# Designing a minibinder against a DUF1801 domain-containing protein

The target was a DUF1801 domain-containing protein from a Nitrososphaerota archaeon.

Target sequence: MDCRGVESVSDPRKDVNQLLKTYDPRVSELAQKLRKLVKKTLPDAVETVKWGNPMYLLDGKNLAWIVGYSDHADLGFFVGAKLDSKLLEGTGKGIRHIKVRNEDDIKEAEFVRLLKEAAKLV

Starting binder sequence: PILSEEEQYDLMEFAQLLLDGGEDVSREQIQKVYNMAMEARYAGNTDEDYEQIIAYAEYRLKQ

This is the structural model for those sequences.
């Protein structure tokens, strides 16, 4: 049996494609755009699923994550406190995130700059 | 996601502190993340990452 047309027994919480499909369709589309941007900006980063979210690691270190909520997606940065952007929100010791409610919130040049800077700091 | 947005950020922050050596993680922080991971397990989440957190927290809380 060719498995390409039939999903194998897998935990959708471990497959980024399947995980994104669990979001509201509009949020899923935003999350996919963020995912494509991260993968294009940091082709050496490993994409996986950790704690129910798409997670990006560089050299085994946590770099960024994506999470979808009812009306927005977040692009999170583990070293966010060391980054400089008015788009960053959060009060944690190191983590910060950018809230994306629509395509206009995807400030591609700024996100690319932040991702590359974060990659140097991890 | 099973966890609230705030809980997700707390879990992510805690996990990073542990990966950075874990020496400054208080018992209160360990208990908080343990409780959150147990909630995920109870809700049916059998994610290996949550199980690893649970095992680590149980070890630390016995000390």

All structures and binding effects described here were predicted by computation, not measured in a laboratory.

## Candidate 1: E13K

The binder's E13, in helix 1, lay against the target's G92, K93 and I95 and hydrogen-bonded to the K93 backbone. When E13K was modeled, the complex was destabilized, and the starting design remained the incumbent, or best design so far. No reliable pose emerged. Lysine probably could not replace an acceptor of backbone hydrogen bonds, and it brought positive charge near the target's K93.

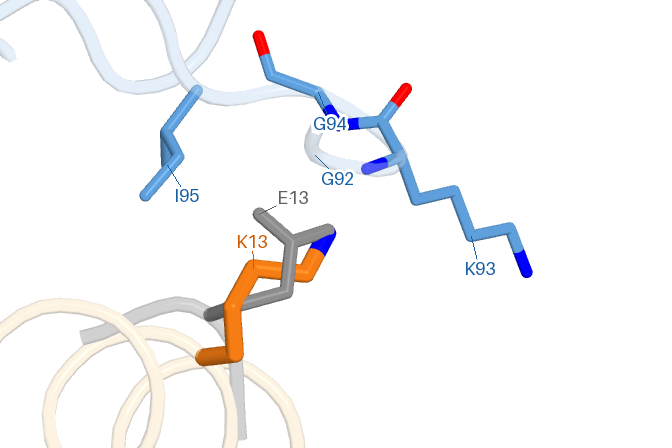
E13K laid onto the earlier pose near target G92, K93 and I95, with the old side chain gray, the new one orange and target residues blue. In every panel, a dashed line is a polar contact in that particular model; the text follows the consensus of the predictions, so the two can differ.

## Candidate 2: M12F, N45V and D49A

In helix 1, M12 touched the target's W51, M55, W65 and F78. The loop residue N45 hydrogen-bonded to target R13, while D49 in helix 3 formed a salt bridge with target K14 and met K50 and W51.

With these swaps installed, the design was predicted to be a superior binder, and it became the incumbent. F12 kept methionine's partners and added target N53 and V67. V45 only grazed R13. A49 gave up the salt bridge but bonded to W51 through its backbone, and the binder's D47 gained hydrogen bonds to the target backbone at W51 and G52. A ring plausibly filled this aromatic patch better, though no swap was tested alone.

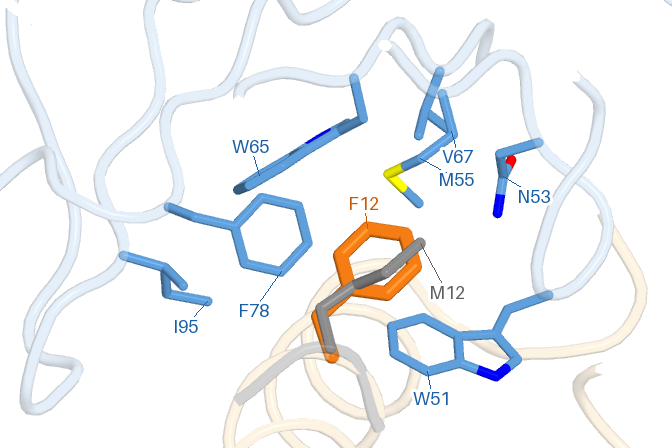
M12F among target W51, M55, W65, V67 and F78.

## Candidate 3: L3F and A49L

L3, near the binder's N-terminus, brushed target Y69, and A49 sat against target K50 and W51. The swaps made the binder's predicted binding about the same, so the incumbent stayed. F3 found no lasting partner, and L49 touched only W51, without the backbone bond. The binder's Y9 and E13 gained contacts while L11, F12 and Y50 lost some, so the changes may have canceled.

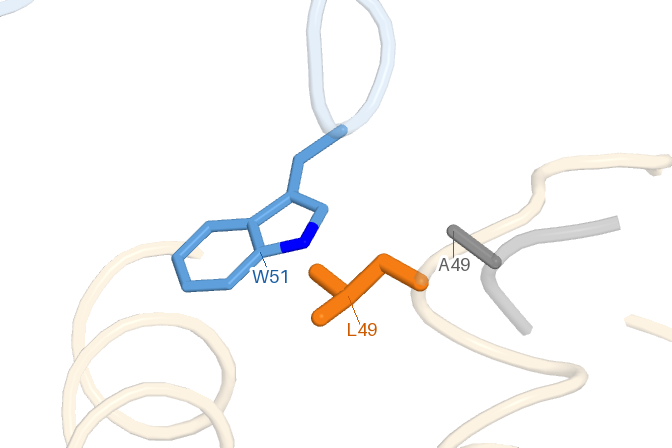
A49L beside target W51, with the old binder laid onto the new pose.

## Candidate 4: E13R

The incumbent's E13 touched target G92 and K93 and bonded to the K93 backbone. When E13R was modeled, the complex was greatly destabilized, and the swap was dropped. The binder had no dependable placement. Like lysine, arginine is a positively charged donor, which suggested that this target loop needed an acceptor.

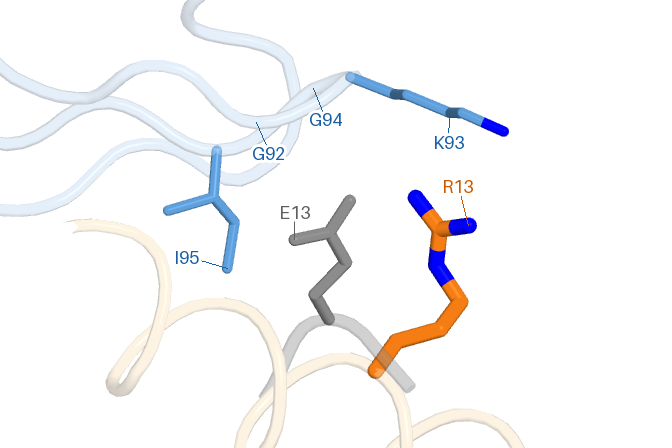
E13R near target G92, K93, G94 and I95.

## Candidate 5: E5D and E13Q

E5, in helix 1, rested on target Y69, close to the like-charged D74, and E13 held the target's K93 backbone. With both swaps installed, the candidate was expected to be a far inferior binder and was set aside. Its pose was uncertain. Glutamine can still accept hydrogen bonds, so the charge of E13 may have mattered too, but the shorter D5 could also have been responsible.

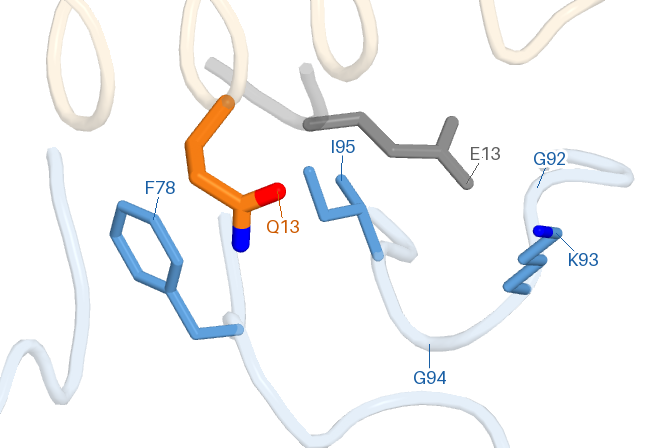
E13Q near target F78, K93 and I95.

## Candidate 6: Y50T

The binder's Y50, in helix 3, leaned on target W51 and hydrogen-bonded to its backbone. Y50T made the design bind better in the prediction and was carried forward. T50 only skimmed W51 and G52, and the binder's L11 lost touch with W51. However, binder Q8 now bonded to the W51 backbone, T46 bonded to target D11, and E13 reached target I95. Removing the bulky ring may have let the binder settle differently.

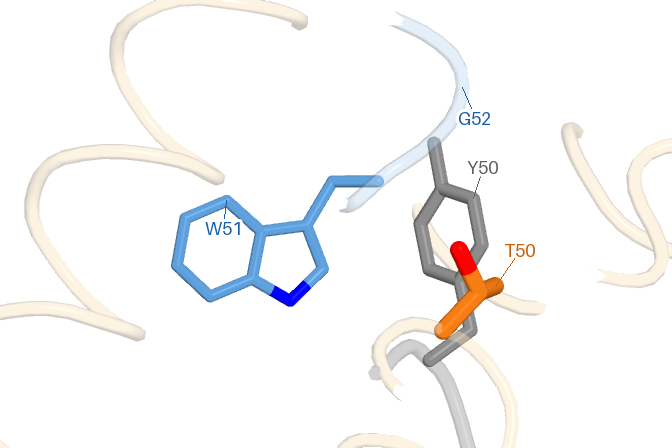
Y50T beside target W51 and G52.

## Candidate 7: Q8Y

Q8, in helix 1, hydrogen-bonded to target N53 and the W51 backbone. When Q8Y was modeled, the complex was destabilized, leaving the incumbent in place. Y8 lay against target N53, V67 and Y69 but made neither bond. The binder's Y9 moved from target D74 toward E89 and G90, and F12 lost N53. Extra packing apparently did not repay the loss of a well-placed amide.

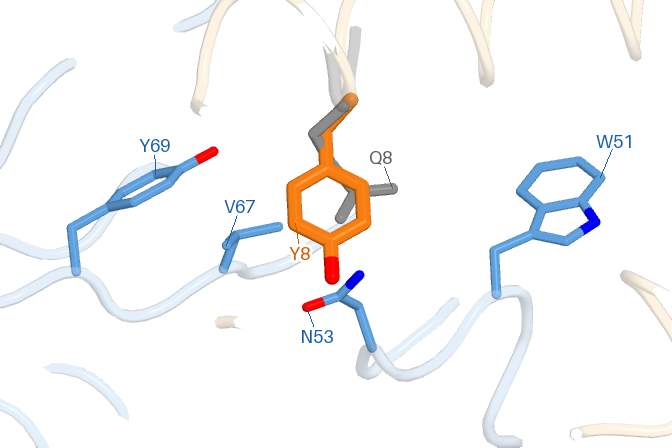
Q8Y among target W51, N53, V67 and Y69.

## Candidate 8: F12Y

F12 nestled among the target's W51, N53, M55, W65, V67 and F78. With F12Y installed, the design was predicted to be an inferior binder and was not kept. It adopted a different pose, in which Y12 had no consistent target contact. The added hydroxyl was probably awkward to accommodate in a largely nonpolar pocket.

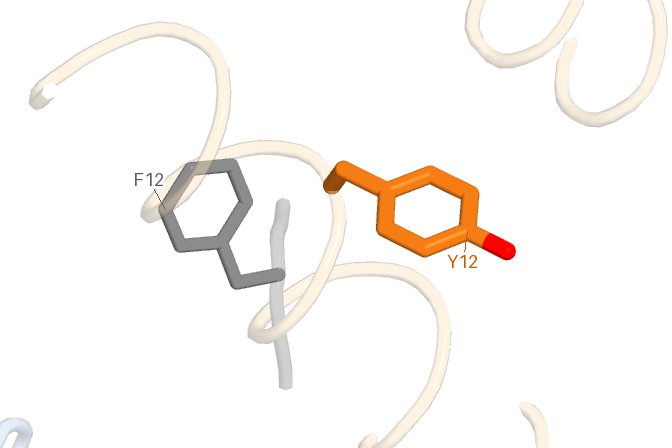
F12Y, with the old binder laid onto the new pose and no target residue near enough to draw.

## Candidate 9: L3M, S4T and V45D

The binder's L3 and S4 made only glancing contact with target Y69, while V45 rested on target G52. Together the swaps made predicted binding much worse, and all were discarded. No trustworthy pose was found. Placing a charge against G52, near the binder's acidic D47, may have been costly, but the swaps were not separated.

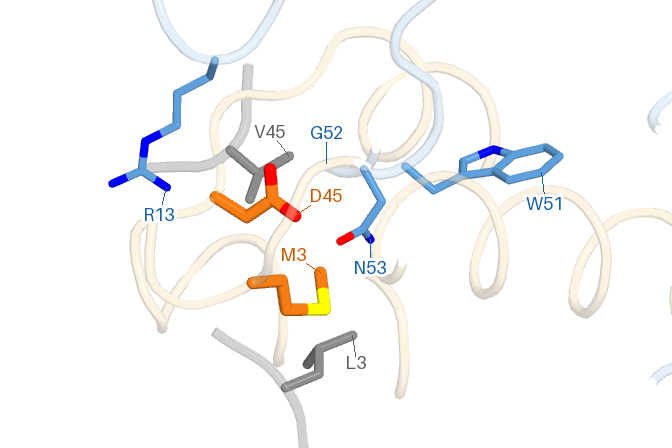
V45D and L3M laid onto the earlier pose, with target R13, W51, G52 and N53.

## Candidate 10: Q16S and L19E

In helix 1, Q16 hydrogen-bonded to target N62 and touched F78, whereas L19 had no regular partner. When the pair was modeled, the complex was stabilized, and this candidate became the incumbent. S16 preserved glutamine's contacts and added target W51. E19 formed a salt bridge with target K50, bonded to N62 and lay against W51. An idle position had gained complementary charge, a likely benefit, although serine may have contributed.

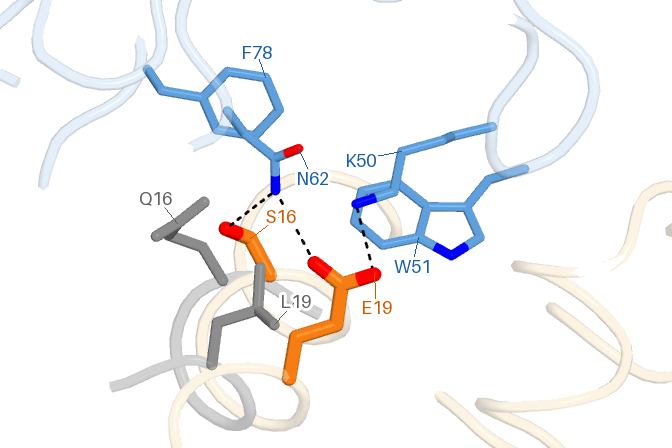
Q16S and L19E with target K50, W51, N62 and F78.

## Candidate 11: P1A and F12R

The binder's P1 sat on target Y69, and F12 filled the pocket lined by target W51, M55, W65 and F78. With these swaps installed, the design was expected to be a much poorer binder, so the incumbent stood. The pose could not be assigned with confidence. Burying arginine's charge among nonpolar side chains was the likelier problem, though P1A was not tested separately.

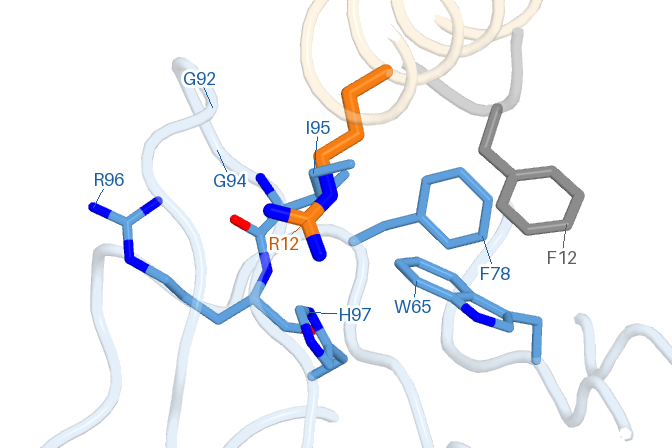
F12R laid onto the earlier pose near target W65, F78, I95 and H97.

## Candidate 12: D47P

D47, in the loop before helix 3, touched target V49 and K50 and hydrogen-bonded to the backbone of W51 and G52. D47P made the computed binding worse and was rejected. P47 made no persistent contact, the pose shifted, and the binder's Q8 lost its bond to target N53. Proline cannot supply carboxylate hydrogen bonds, and it may also have bent the loop.

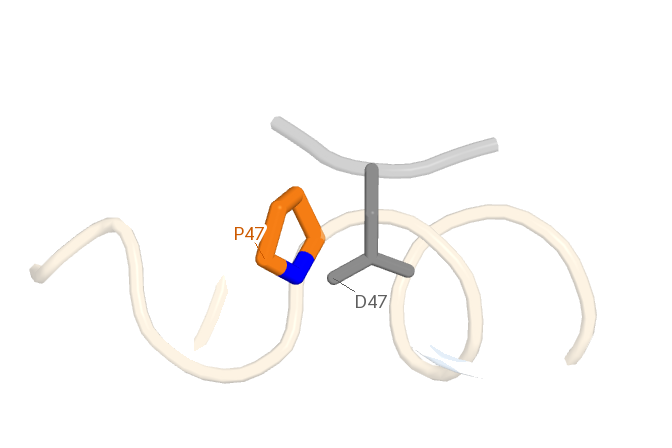
D47P, with the old binder laid onto the new pose and no target residue within drawing range.

## Candidate 13: Y9N

Y9, in helix 1, lay against target W65, I95 and H97 and hydrogen-bonded to D74 and H97. When Y9N was modeled, the complex was stabilized, and the swap joined the incumbent. N9 touched only I95, while the binder's E13 gained a bond to the I95 backbone. The smaller residue may have let helix 1 approach that loop more comfortably, but the contacts did not fully explain the gain.

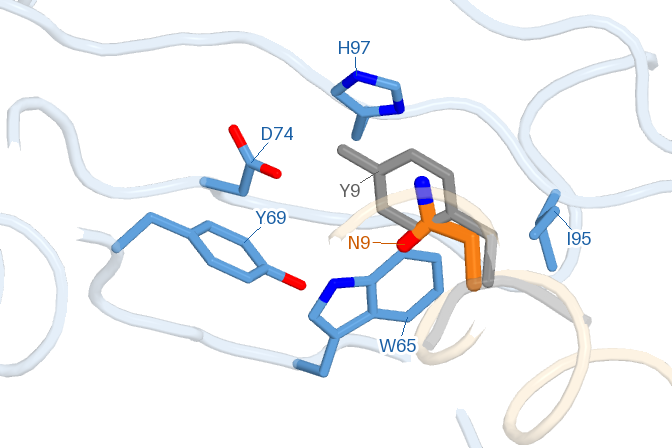
Y9N near target W65, D74, I95 and H97.

## Candidate 14: A15G and A40L

A15, in helix 1, touched target W51, while A40 in helix 2 had no stable target contact. With both swaps installed, the design was predicted to be a superior binder and took over as incumbent. G15 scarcely met W51, and the binder's S16 lost contact with it, but L40 now packed against it. Glycine may have made room for leucine to cover the indole ring, though neither was tested alone.

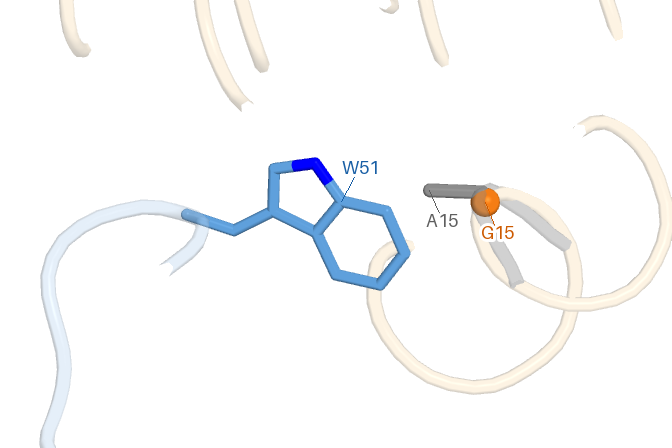
A15G beside target W51.

## Candidate 15: D24T and I53T

The binder's loop residue D24 grazed target K93, and its I53, in helix 3, grazed target W51. The swaps improved predicted binding, and both were kept. T24 had no lasting target contact, whereas T53 hydrogen-bonded to W51. Tryptophan's indole carries an NH that a hydroxyl can engage, so the new bond was a plausible, though not isolated, source of the gain.

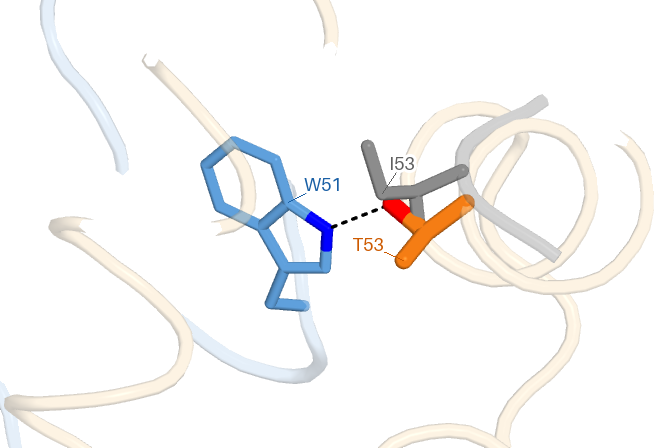
I53T beside target W51.

## Candidate 16: I2L, E13R and D47E

The binder's I2 brushed target R13. Binder E13 bonded to the target backbone at K93, G94 and I95, and D47 did so at W51 and G52. When the swaps were modeled, the complex was strongly destabilized, and the incumbent was retained.

L2 changed little and E47 kept aspartate's contacts, although the binder's V45 lost target G52 and A49 lost its bond to W51. The new binder R13 touched only target I95, with no backbone bonds. Arginine was the main suspect, given its earlier result alone.

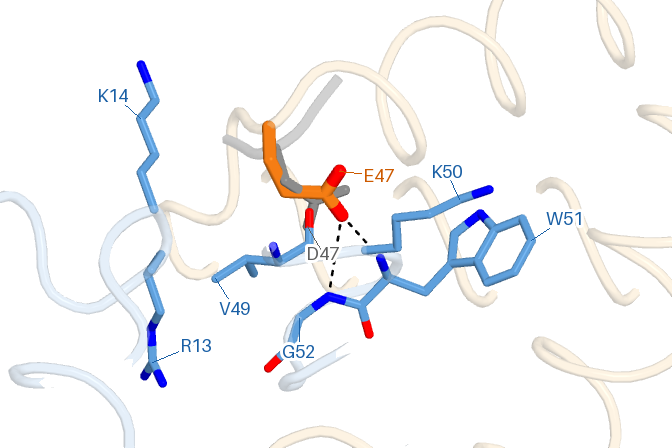
D47E near target V49, K50, W51 and G52.

## Candidate 17: E5Y and F12Y

E5 touched target Y69, hydrogen-bonded to H72 and formed a salt bridge with K99, while F12 occupied the aromatic pocket. With both tyrosines installed, the candidate was expected to be an inferior binder and was passed over. Y5 kept Y69 and bonded to target H97 but lost H72 and K99. Y12 stayed in the pocket this time, bonding to target N53 but losing V67. Either the lost salt bridge or the poorer pocket fit could have been responsible.

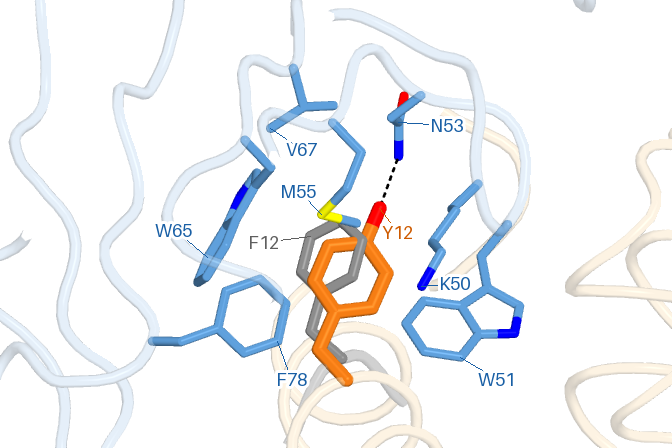
F12Y among target W51, N53, M55, W65 and F78.

## Candidate 18: D47E and A49V

The binder's D47 touched target V49 and K50 and held the W51 and G52 backbone. Its A49 touched K50 and W51, bonding to the latter through its own backbone. The swaps made the design bind worse in the prediction, and neither was adopted. E47 kept its hydrogen bonds but lost target V49, and the new binder V49 kept its packing but lost the bond. Larger side chains may have eased this segment away from the target.

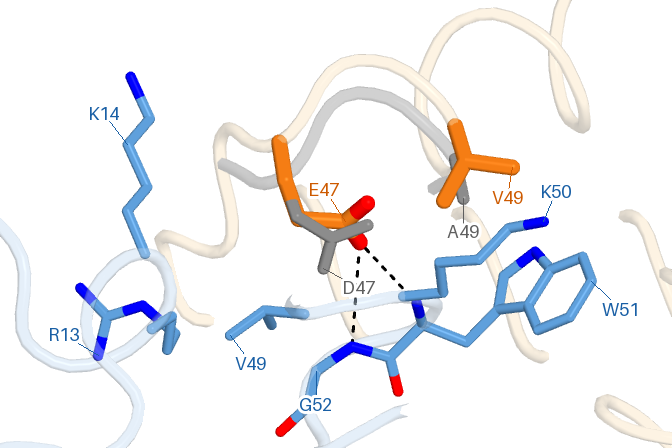
D47E and A49V with target V49, K50, W51 and G52.

## Candidate 19: L11T and D47M

L11, in helix 1, rested on target W51, and D47 gripped the target backbone at W51 and G52. When the swaps were modeled, the complex was severely destabilized, so the incumbent stayed. T11 still touched W51, but M47 met only target V49. Contacts with W51 shifted from the binder's E19 and A49 to V33 and T50. Losing the carboxylate's hydrogen bonds was the probable cause, although L11T may have added to it.

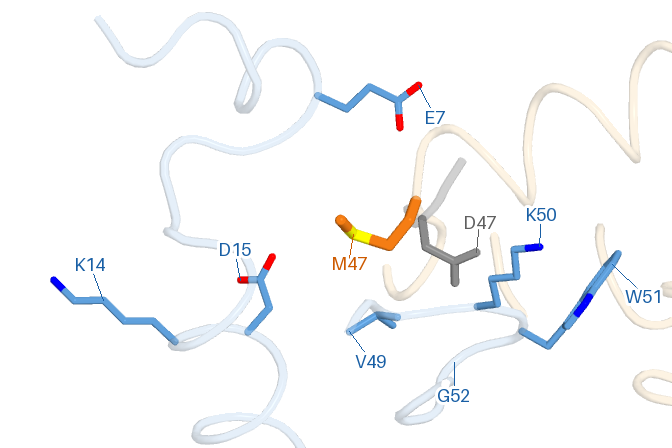
D47M near target V49, K50, W51 and G52.

## The resulting design

Candidate 15 was the best overall, with a confidently modeled interface and far better predicted binding than the start. It carried Y9N, M12F, A15G, Q16S, L19E, D24T, A40L, N45V, D49A, Y50T and I53T.

Final binder sequence: PILSEEEQNDLFEFGSLLEDGGETVSREQIQKVYNMAMELRYAGVTDEATEQTIAYAEYRLKQ

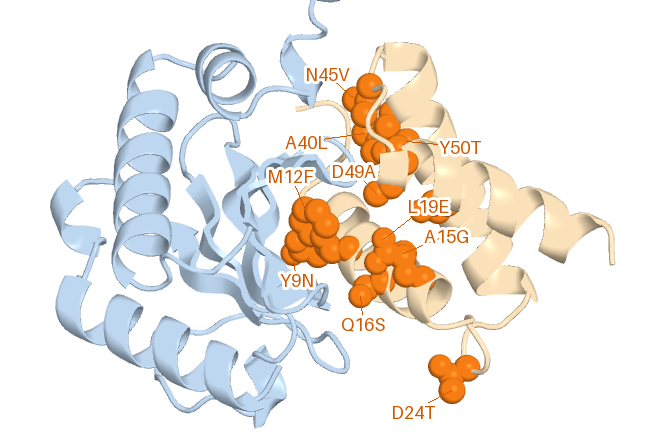
The final complex, with the target pale blue, the binder pale orange and side chains that differ from the start as orange spheres.

## What this target wants from a binder

The predictions favored an interface built around the target's W51 and the neighboring pocket of M55, W65, V67 and F78. Phenylalanine at binder position 12 suited that pocket, whereas designs with tyrosine or arginine fared worse. The binder's L11, L40 and A49 covered W51, and T53 gave it a hydrogen bond.

They also favored acidic residues facing exposed target backbone: binder E13 at K93 through I95, and D47 at W51 and G52. Every candidate that replaced either fell behind, even with similar side chains, though often alongside other swaps. Positive charge at 13 and proline at 47 were unfavorable on their own.

Around the rim, the favored design paired binder E5 with target H72 and K99, E19 with K50 and N62, S16 with N62, and Q8 with N53 and the W51 backbone. Bulk was not reliably rewarded: the predictions preferred glutamine at binder position 8, asparagine at 9 and threonine at 50 to tyrosine at each site.